Client: This site on Immunity protein 53 mixes aromatic and aliphatic side chains with acidic ones. How does a binder cover the greasy parts without burying unpaired charges?

The target is: MRKYVKLEVPEVNIHPLRITEGWKVNYNNFFEIDPRNLEPDDDCWFMFTESLLQLYHEKSSITLDLGWNLDISPDGNYLVWIIKNMDWENPIHEFTSDNYKKVIEYIEFHLKQITFTW

The starting minibinder, 94 residues long, is: SEEEKERERRQNRINFDIENEVKLFLLIKEVAEELLKDPSLSDEEIISRAAEEAYKEVIANGYGELLEQLEVVYNLPARDVLKELVRKILKGLQ

The predicted pose of the binder on its target:
């Protein structure tokens, strides 16, 4: 068995997301990995956690939250929630997809819309 | 408030070293794969043993703070968090 410290983590880059003015990055572990290109036993699935990206727009009190639902599982999907006033129980928008490019387009559309609305 | 507690939990996640979390997943996978070689072990026995071994290995390497962070993030004792992680990873191996 390998010792914990010697284990090698997959070397992947953060996706270069186009974040518009007014958004604060709370955290970003949204890696440049297309889940459709991964075999079920790929160690890169360990990068697909429930907490990938969280952006906060202070003027509107809107949070954009991205995760992978069914944590670290190939059977999961990206889940995007757009939340106002920290009301996690009633998201104003919700989007689910396993399509990496559609998720990027969805996120960037709403980032721009909120920046130029508020 | 409850919203402030939720934000604090997510902030703790931000400070969580992603490399250490993924190493933990890799460790669990390695331990579970080895235990799977013994056909006499039930899934629950594998889960219990792999969680305990992962717990001990993390402590032995001086990463006890990782276990504390897991407890905050998941709102469960560290050993219970590890059992749930083993269960998820084991399912993917079968």

Consultant: It lays helix 2 across target Val9, Phe46 and Met47, surrounds target Tyr4, and pairs basic side chains with aspartates. Every structure here, and every gain, loss or tie, is computed rather than measured.

Client: What happens when binder helix 2 takes lysine 23 to arginine?

Consultant: The design ranks higher and becomes the running best. Arginine keeps lysine's packing against target Tyr4, Leu7 and Val9, adds Val5, and hydrogen-bonds to the Leu7 backbone. Its broad guanidinium group probably suits a spot offering both nonpolar surface and a backbone acceptor.

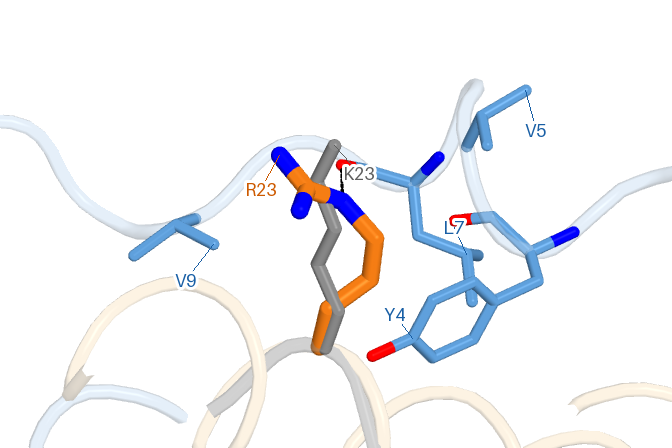
Lysine 23 to arginine, old side chain gray and new orange, with target Tyr4, Val5, Leu7 and Val9 in blue. These views use one predicted model apiece and draw its polar contacts as dashes; a bond that most other predictions lack is treated as absent in the text.

Client: And isoleucine 18 to serine, valine 22 to leucine and leucine 26 to lysine, along that helix?

Consultant: Predicted binding is greatly reduced. Binder Ile18 covers target Asn29 and Phe31, while Val22 and Leu26 share target Val9 and Phe46. The variant has no reliable placement. Polar groups may suit this surface poorly, but no single mutation can be blamed.

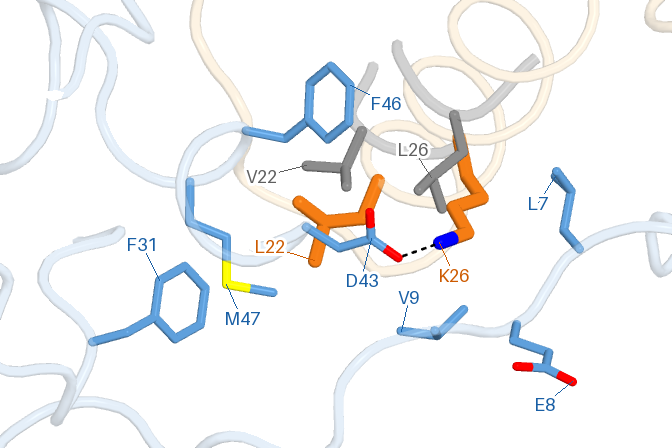
Leucine 26 to lysine and valine 22 to leucine, with target Leu7, Val9, Phe46 and Met47.

Client: What about valine 22 to tryptophan alone?

Consultant: It ranks far lower. Valine sits among target Val9, Phe46 and Met47, where an indole is probably too bulky, though the new arrangement is uncertain.

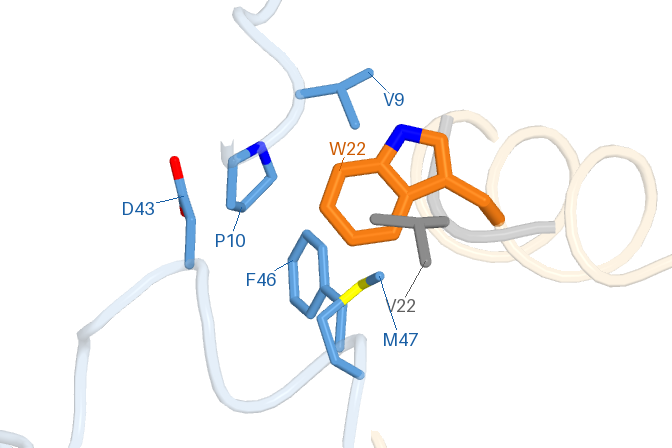
Valine 22 to tryptophan, with target Val9, Phe46 and Met47.

Client: Asparagine 20 to isoleucine with leucine 26 to tryptophan, also in helix 2?

Consultant: The pair is computed to be strongly unfavorable. Binder Asn20 has a backbone hydrogen bond to target Tyr4, and Leu26 nestles among target Leu7, Val9, Asp43 and Phe46. Crowding is plausible, but there is no dependable pose to confirm it.

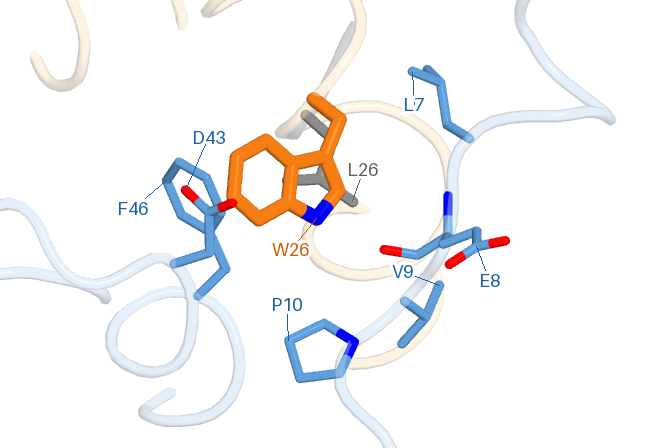
Leucine 26 to tryptophan, overlaid on the earlier pose, with target Leu7, Val9, Asp43 and Phe46.

Client: Glutamate 19 to aspartate and asparagine 20 to leucine, plus asparagine 61 to alanine in helix 3?

Consultant: The modelled interface deteriorates sharply. In the running best, Glu19 touches target Val9, Asn20 bonds to target Tyr4, and Asn61 rests against target Tyr4 and Val5. The variant cannot be placed with confidence, so the cause stays open.

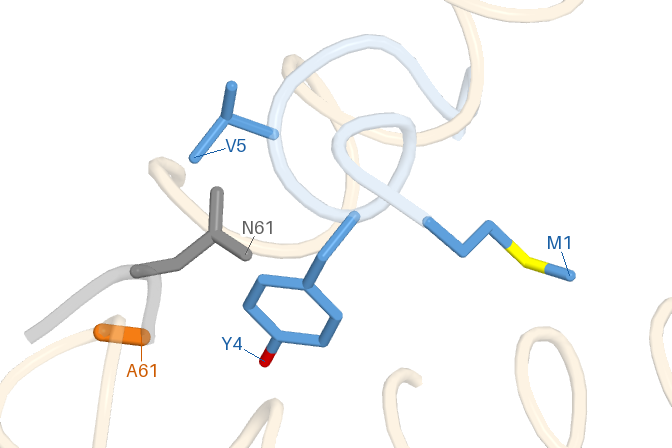
Asparagine 61 to alanine, overlaid on the earlier pose, with target Met1, Tyr4 and Val5.

Client: Lysine 56 to glutamate, in helix 3?

Consultant: Predicted binding is essentially unchanged. Neither side chain holds a lasting target contact, which may be why the charge reversal is tolerated. It is not carried forward.

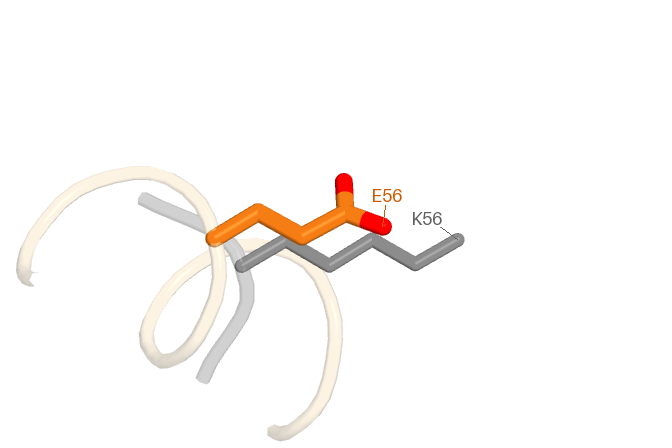
Lysine 56 to glutamate, with no target residue near enough to draw.

Client: Phenylalanine 25 to serine and glutamate 30 to isoleucine, in helix 2?

Consultant: That design ranks lower. Phenylalanine spans target Phe46 and Ile72, whereas serine reaches only Phe46. Position 30 trades packing against target Lys3 for a graze of Leu7. Lost hydrophobic coverage is a likely cost, although either mutation could contribute.

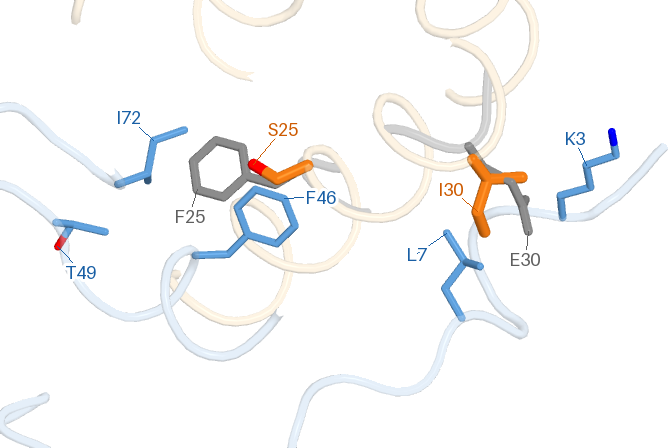
Phenylalanine 25 to serine and glutamate 30 to isoleucine, with target Lys3, Leu7, Phe46 and Ile72.

Client: Phenylalanine 25 to tryptophan, with glutamate 57 to phenylalanine in helix 3?

Consultant: The modelled interaction gets weaker. Tryptophan retains target Phe46 and Ile72. Binder Phe57 meets target Tyr4 and Leu7 but cannot make glutamate's hydrogen bond to the Lys3 backbone. The binder also shifts, and its Asn20 and Arg23 lose target Tyr4, which may outweigh the added packing.

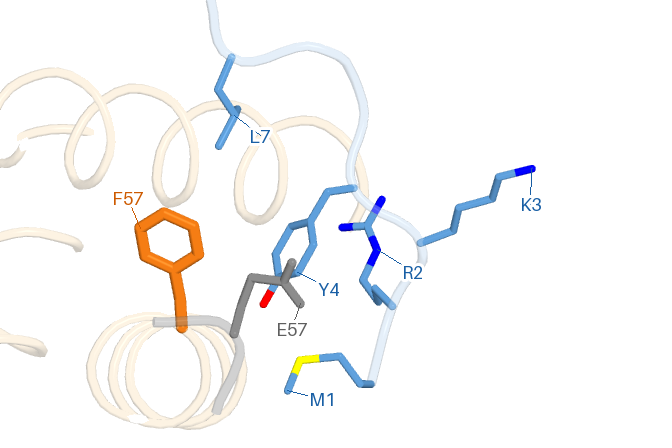
Glutamate 57 to phenylalanine, with target Lys3, Tyr4 and Leu7.

Client: Leucine 27 to asparagine, in helix 2?

Consultant: Predicted binding falls steeply. Leucine lies against target Tyr4 and Leu7, while asparagine finds no stable partner. The pose moves, and binder Arg23 loses its packing with target Val5 and Leu7, suggesting that the nonpolar leucine seats this whole region.

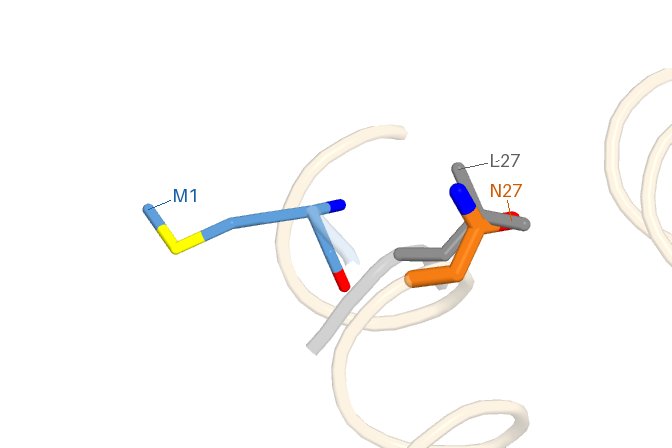
Leucine 27 to asparagine, with target Met1 and the old binder overlaid on the new pose.

Client: Arginine 13 to tyrosine in the loop before helix 2, and valine 31 to phenylalanine within that helix?

Consultant: Together they are computed to be unfavorable. Tyrosine gives up arginine's light contact with target Thr49, Glu50 and Ser51. Valine has no regular partner, and phenylalanine only brushes target Met1. Removing a positive charge near target Glu50 may contribute.

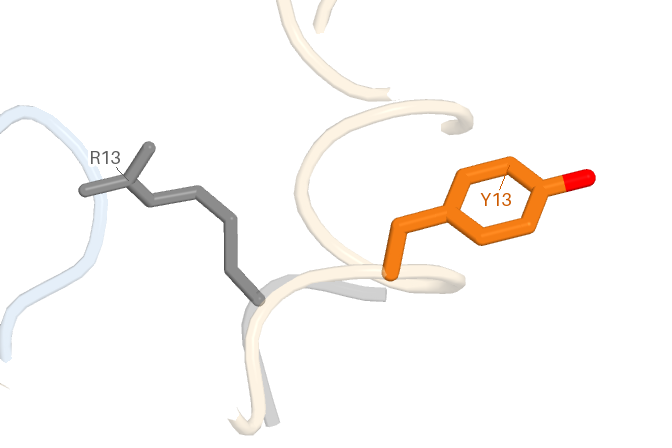
Arginine 13 to tyrosine, the old binder overlaid on the new pose, with no target residue in range.

Client: Glutamate 6 to arginine in helix 1, asparagine 61 to alanine, and aspartate 80 to glutamate in helix 5?

Consultant: The modelled interface improves, and all three join Arg23 in the running best. Previously unengaged, position 6 now lies against target Glu50 and hydrogen-bonds to Asn69, while binder Arg9 gains a salt bridge to that glutamate. Ala61 keeps target Tyr4 but loses Val5, and position 80 stays out of contact. Positive charge beside an acidic patch is a plausible explanation, though it is not isolated here.

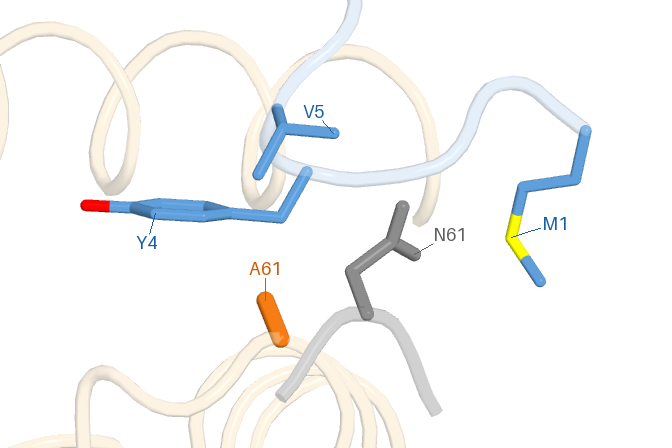
Asparagine 61 to alanine, with target Met1, Tyr4 and Val5.

Client: Glutamate 30 to lysine?

Consultant: Predicted binding is reduced. Glutamate rests against target Arg2, whereas lysine only skims target Leu7. The target's basic N-terminal stretch may disfavor another positive charge.

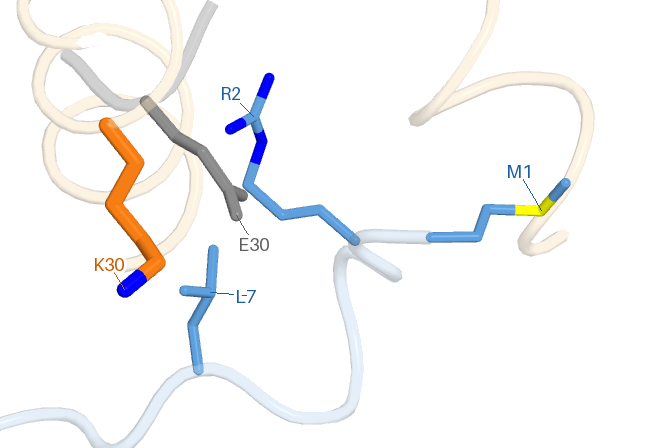
Glutamate 30 to lysine, with target Met1, Arg2 and Leu7.

Client: Alanine 61 to methionine?

Consultant: This ranks lower. The longer side chain meets target Leu7 instead of Tyr4, and despite gains elsewhere, binder Arg10 loses packing against target Glu50 and Trp81. Extra bulk here may disturb the fit farther away.

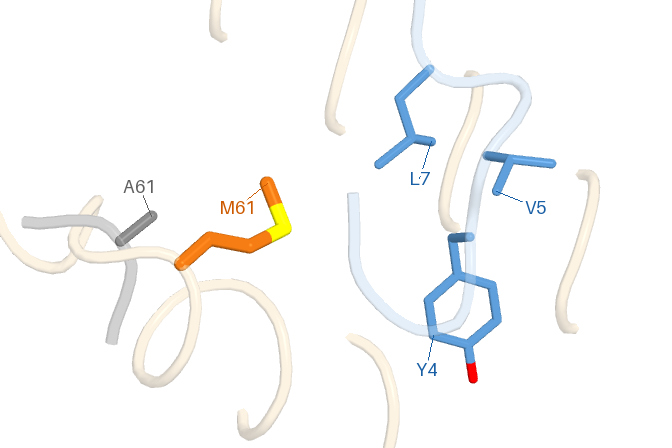
Alanine 61 to methionine, with target Tyr4, Val5 and Leu7.

Client: Phenylalanine 16 to isoleucine in the loop, with asparagine 20 to aspartate?

Consultant: Predicted binding is improved, so both enter the running best. Isoleucine grazes target Asn29, where phenylalanine has no consistent contact, and aspartate preserves the backbone hydrogen bond to target Tyr4. Binder Glu19 loses target Val9. These contacts do not explain the gain.

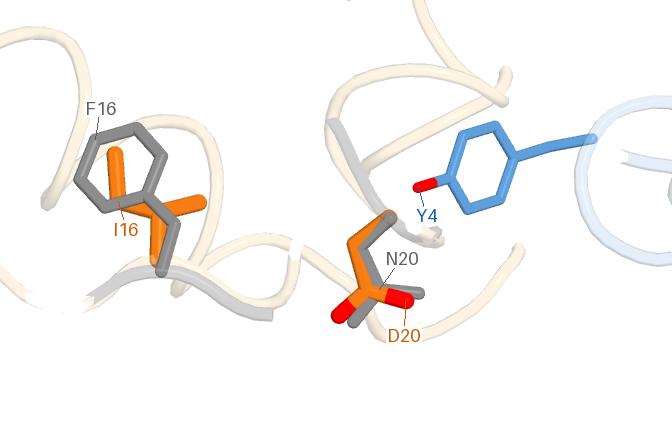
Asparagine 20 to aspartate and phenylalanine 16 to isoleucine, with target Tyr4.

Client: Leucine 26 to tryptophan by itself?

Consultant: The modelled interaction gets much weaker. Tryptophan keeps leucine's partners and adds target Glu8 and Pro10, but binder Arg23 loses target Val9. The ring probably crowds the site: touching more residues need not mean fitting better.

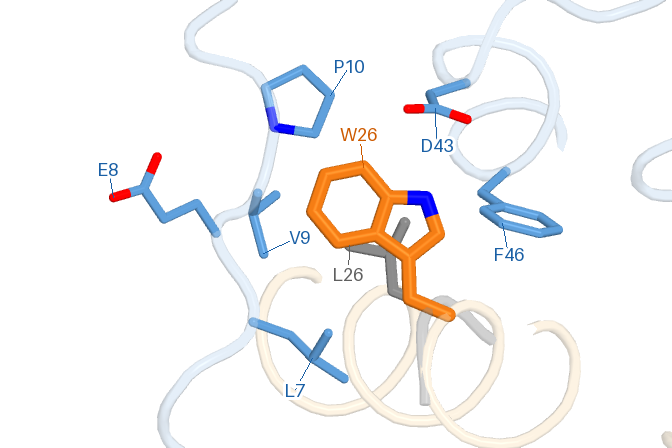
Leucine 26 to tryptophan, with target Leu7, Glu8, Val9, Pro10 and Phe46.

Client: And leucine 26 to valine?

Consultant: It ranks about the same, and leucine stays. Valine holds target Leu7 and Phe46 while releasing Val9 and Asp43, so a smaller aliphatic group appears sufficient.

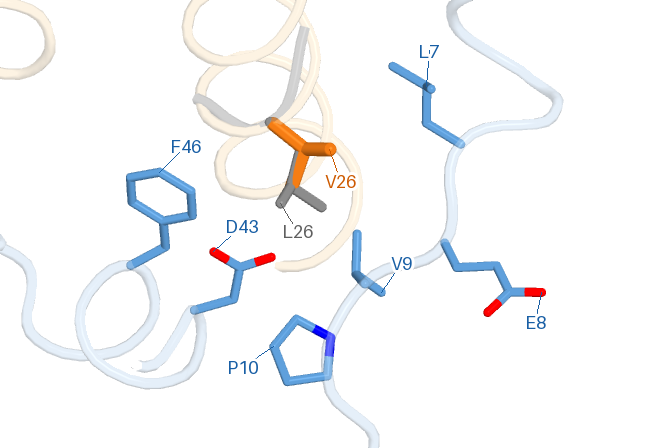
Leucine 26 to valine, with target Leu7, Val9, Asp43 and Phe46.

Client: Which design is best overall?

Consultant: The one carrying Arg6, Ile16, Asp20, Arg23, Ala61 and Glu80. It ranks far higher than the start, with a confidently predicted interface.

Its sequence is: SEEEKRRERRQNRINIDIEDEVRLFLLIKEVAEELLKDPSLSDEEIISRAAEEAYKEVIAAGYGELLEQLEVVYNLPAREVLKELVRKILKGLQ

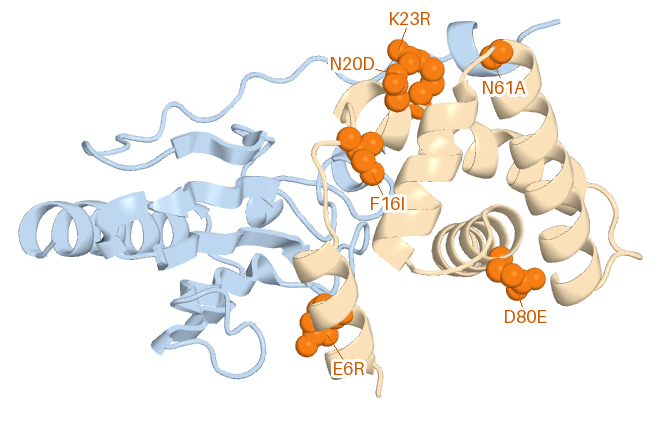
The final complex, target pale blue and binder pale orange, with side chains that differ from the start as orange spheres.

Client: So what does this target want from a binder?

Consultant: The predictions favor a closely fitted nonpolar face on binder helix 2: valine at 22, phenylalanine at 25, leucine or valine at 26 and leucine at 27, covering target Tyr4, Leu7, Val9, Phe46 and Ile72. Arginine at 23 adds packing and a bond to the target backbone.

Around that core, they favor basic binder residues at 6, 9, 10, 29 and 88 facing the target's acids, glutamates at 30 and 57 near its basic N-terminus, and alanine over methionine at 61. Much of this rim advice rests on contacts or combined mutations. The clearest things to avoid are tryptophan at 22 or 26, asparagine at 27 and lysine at 30.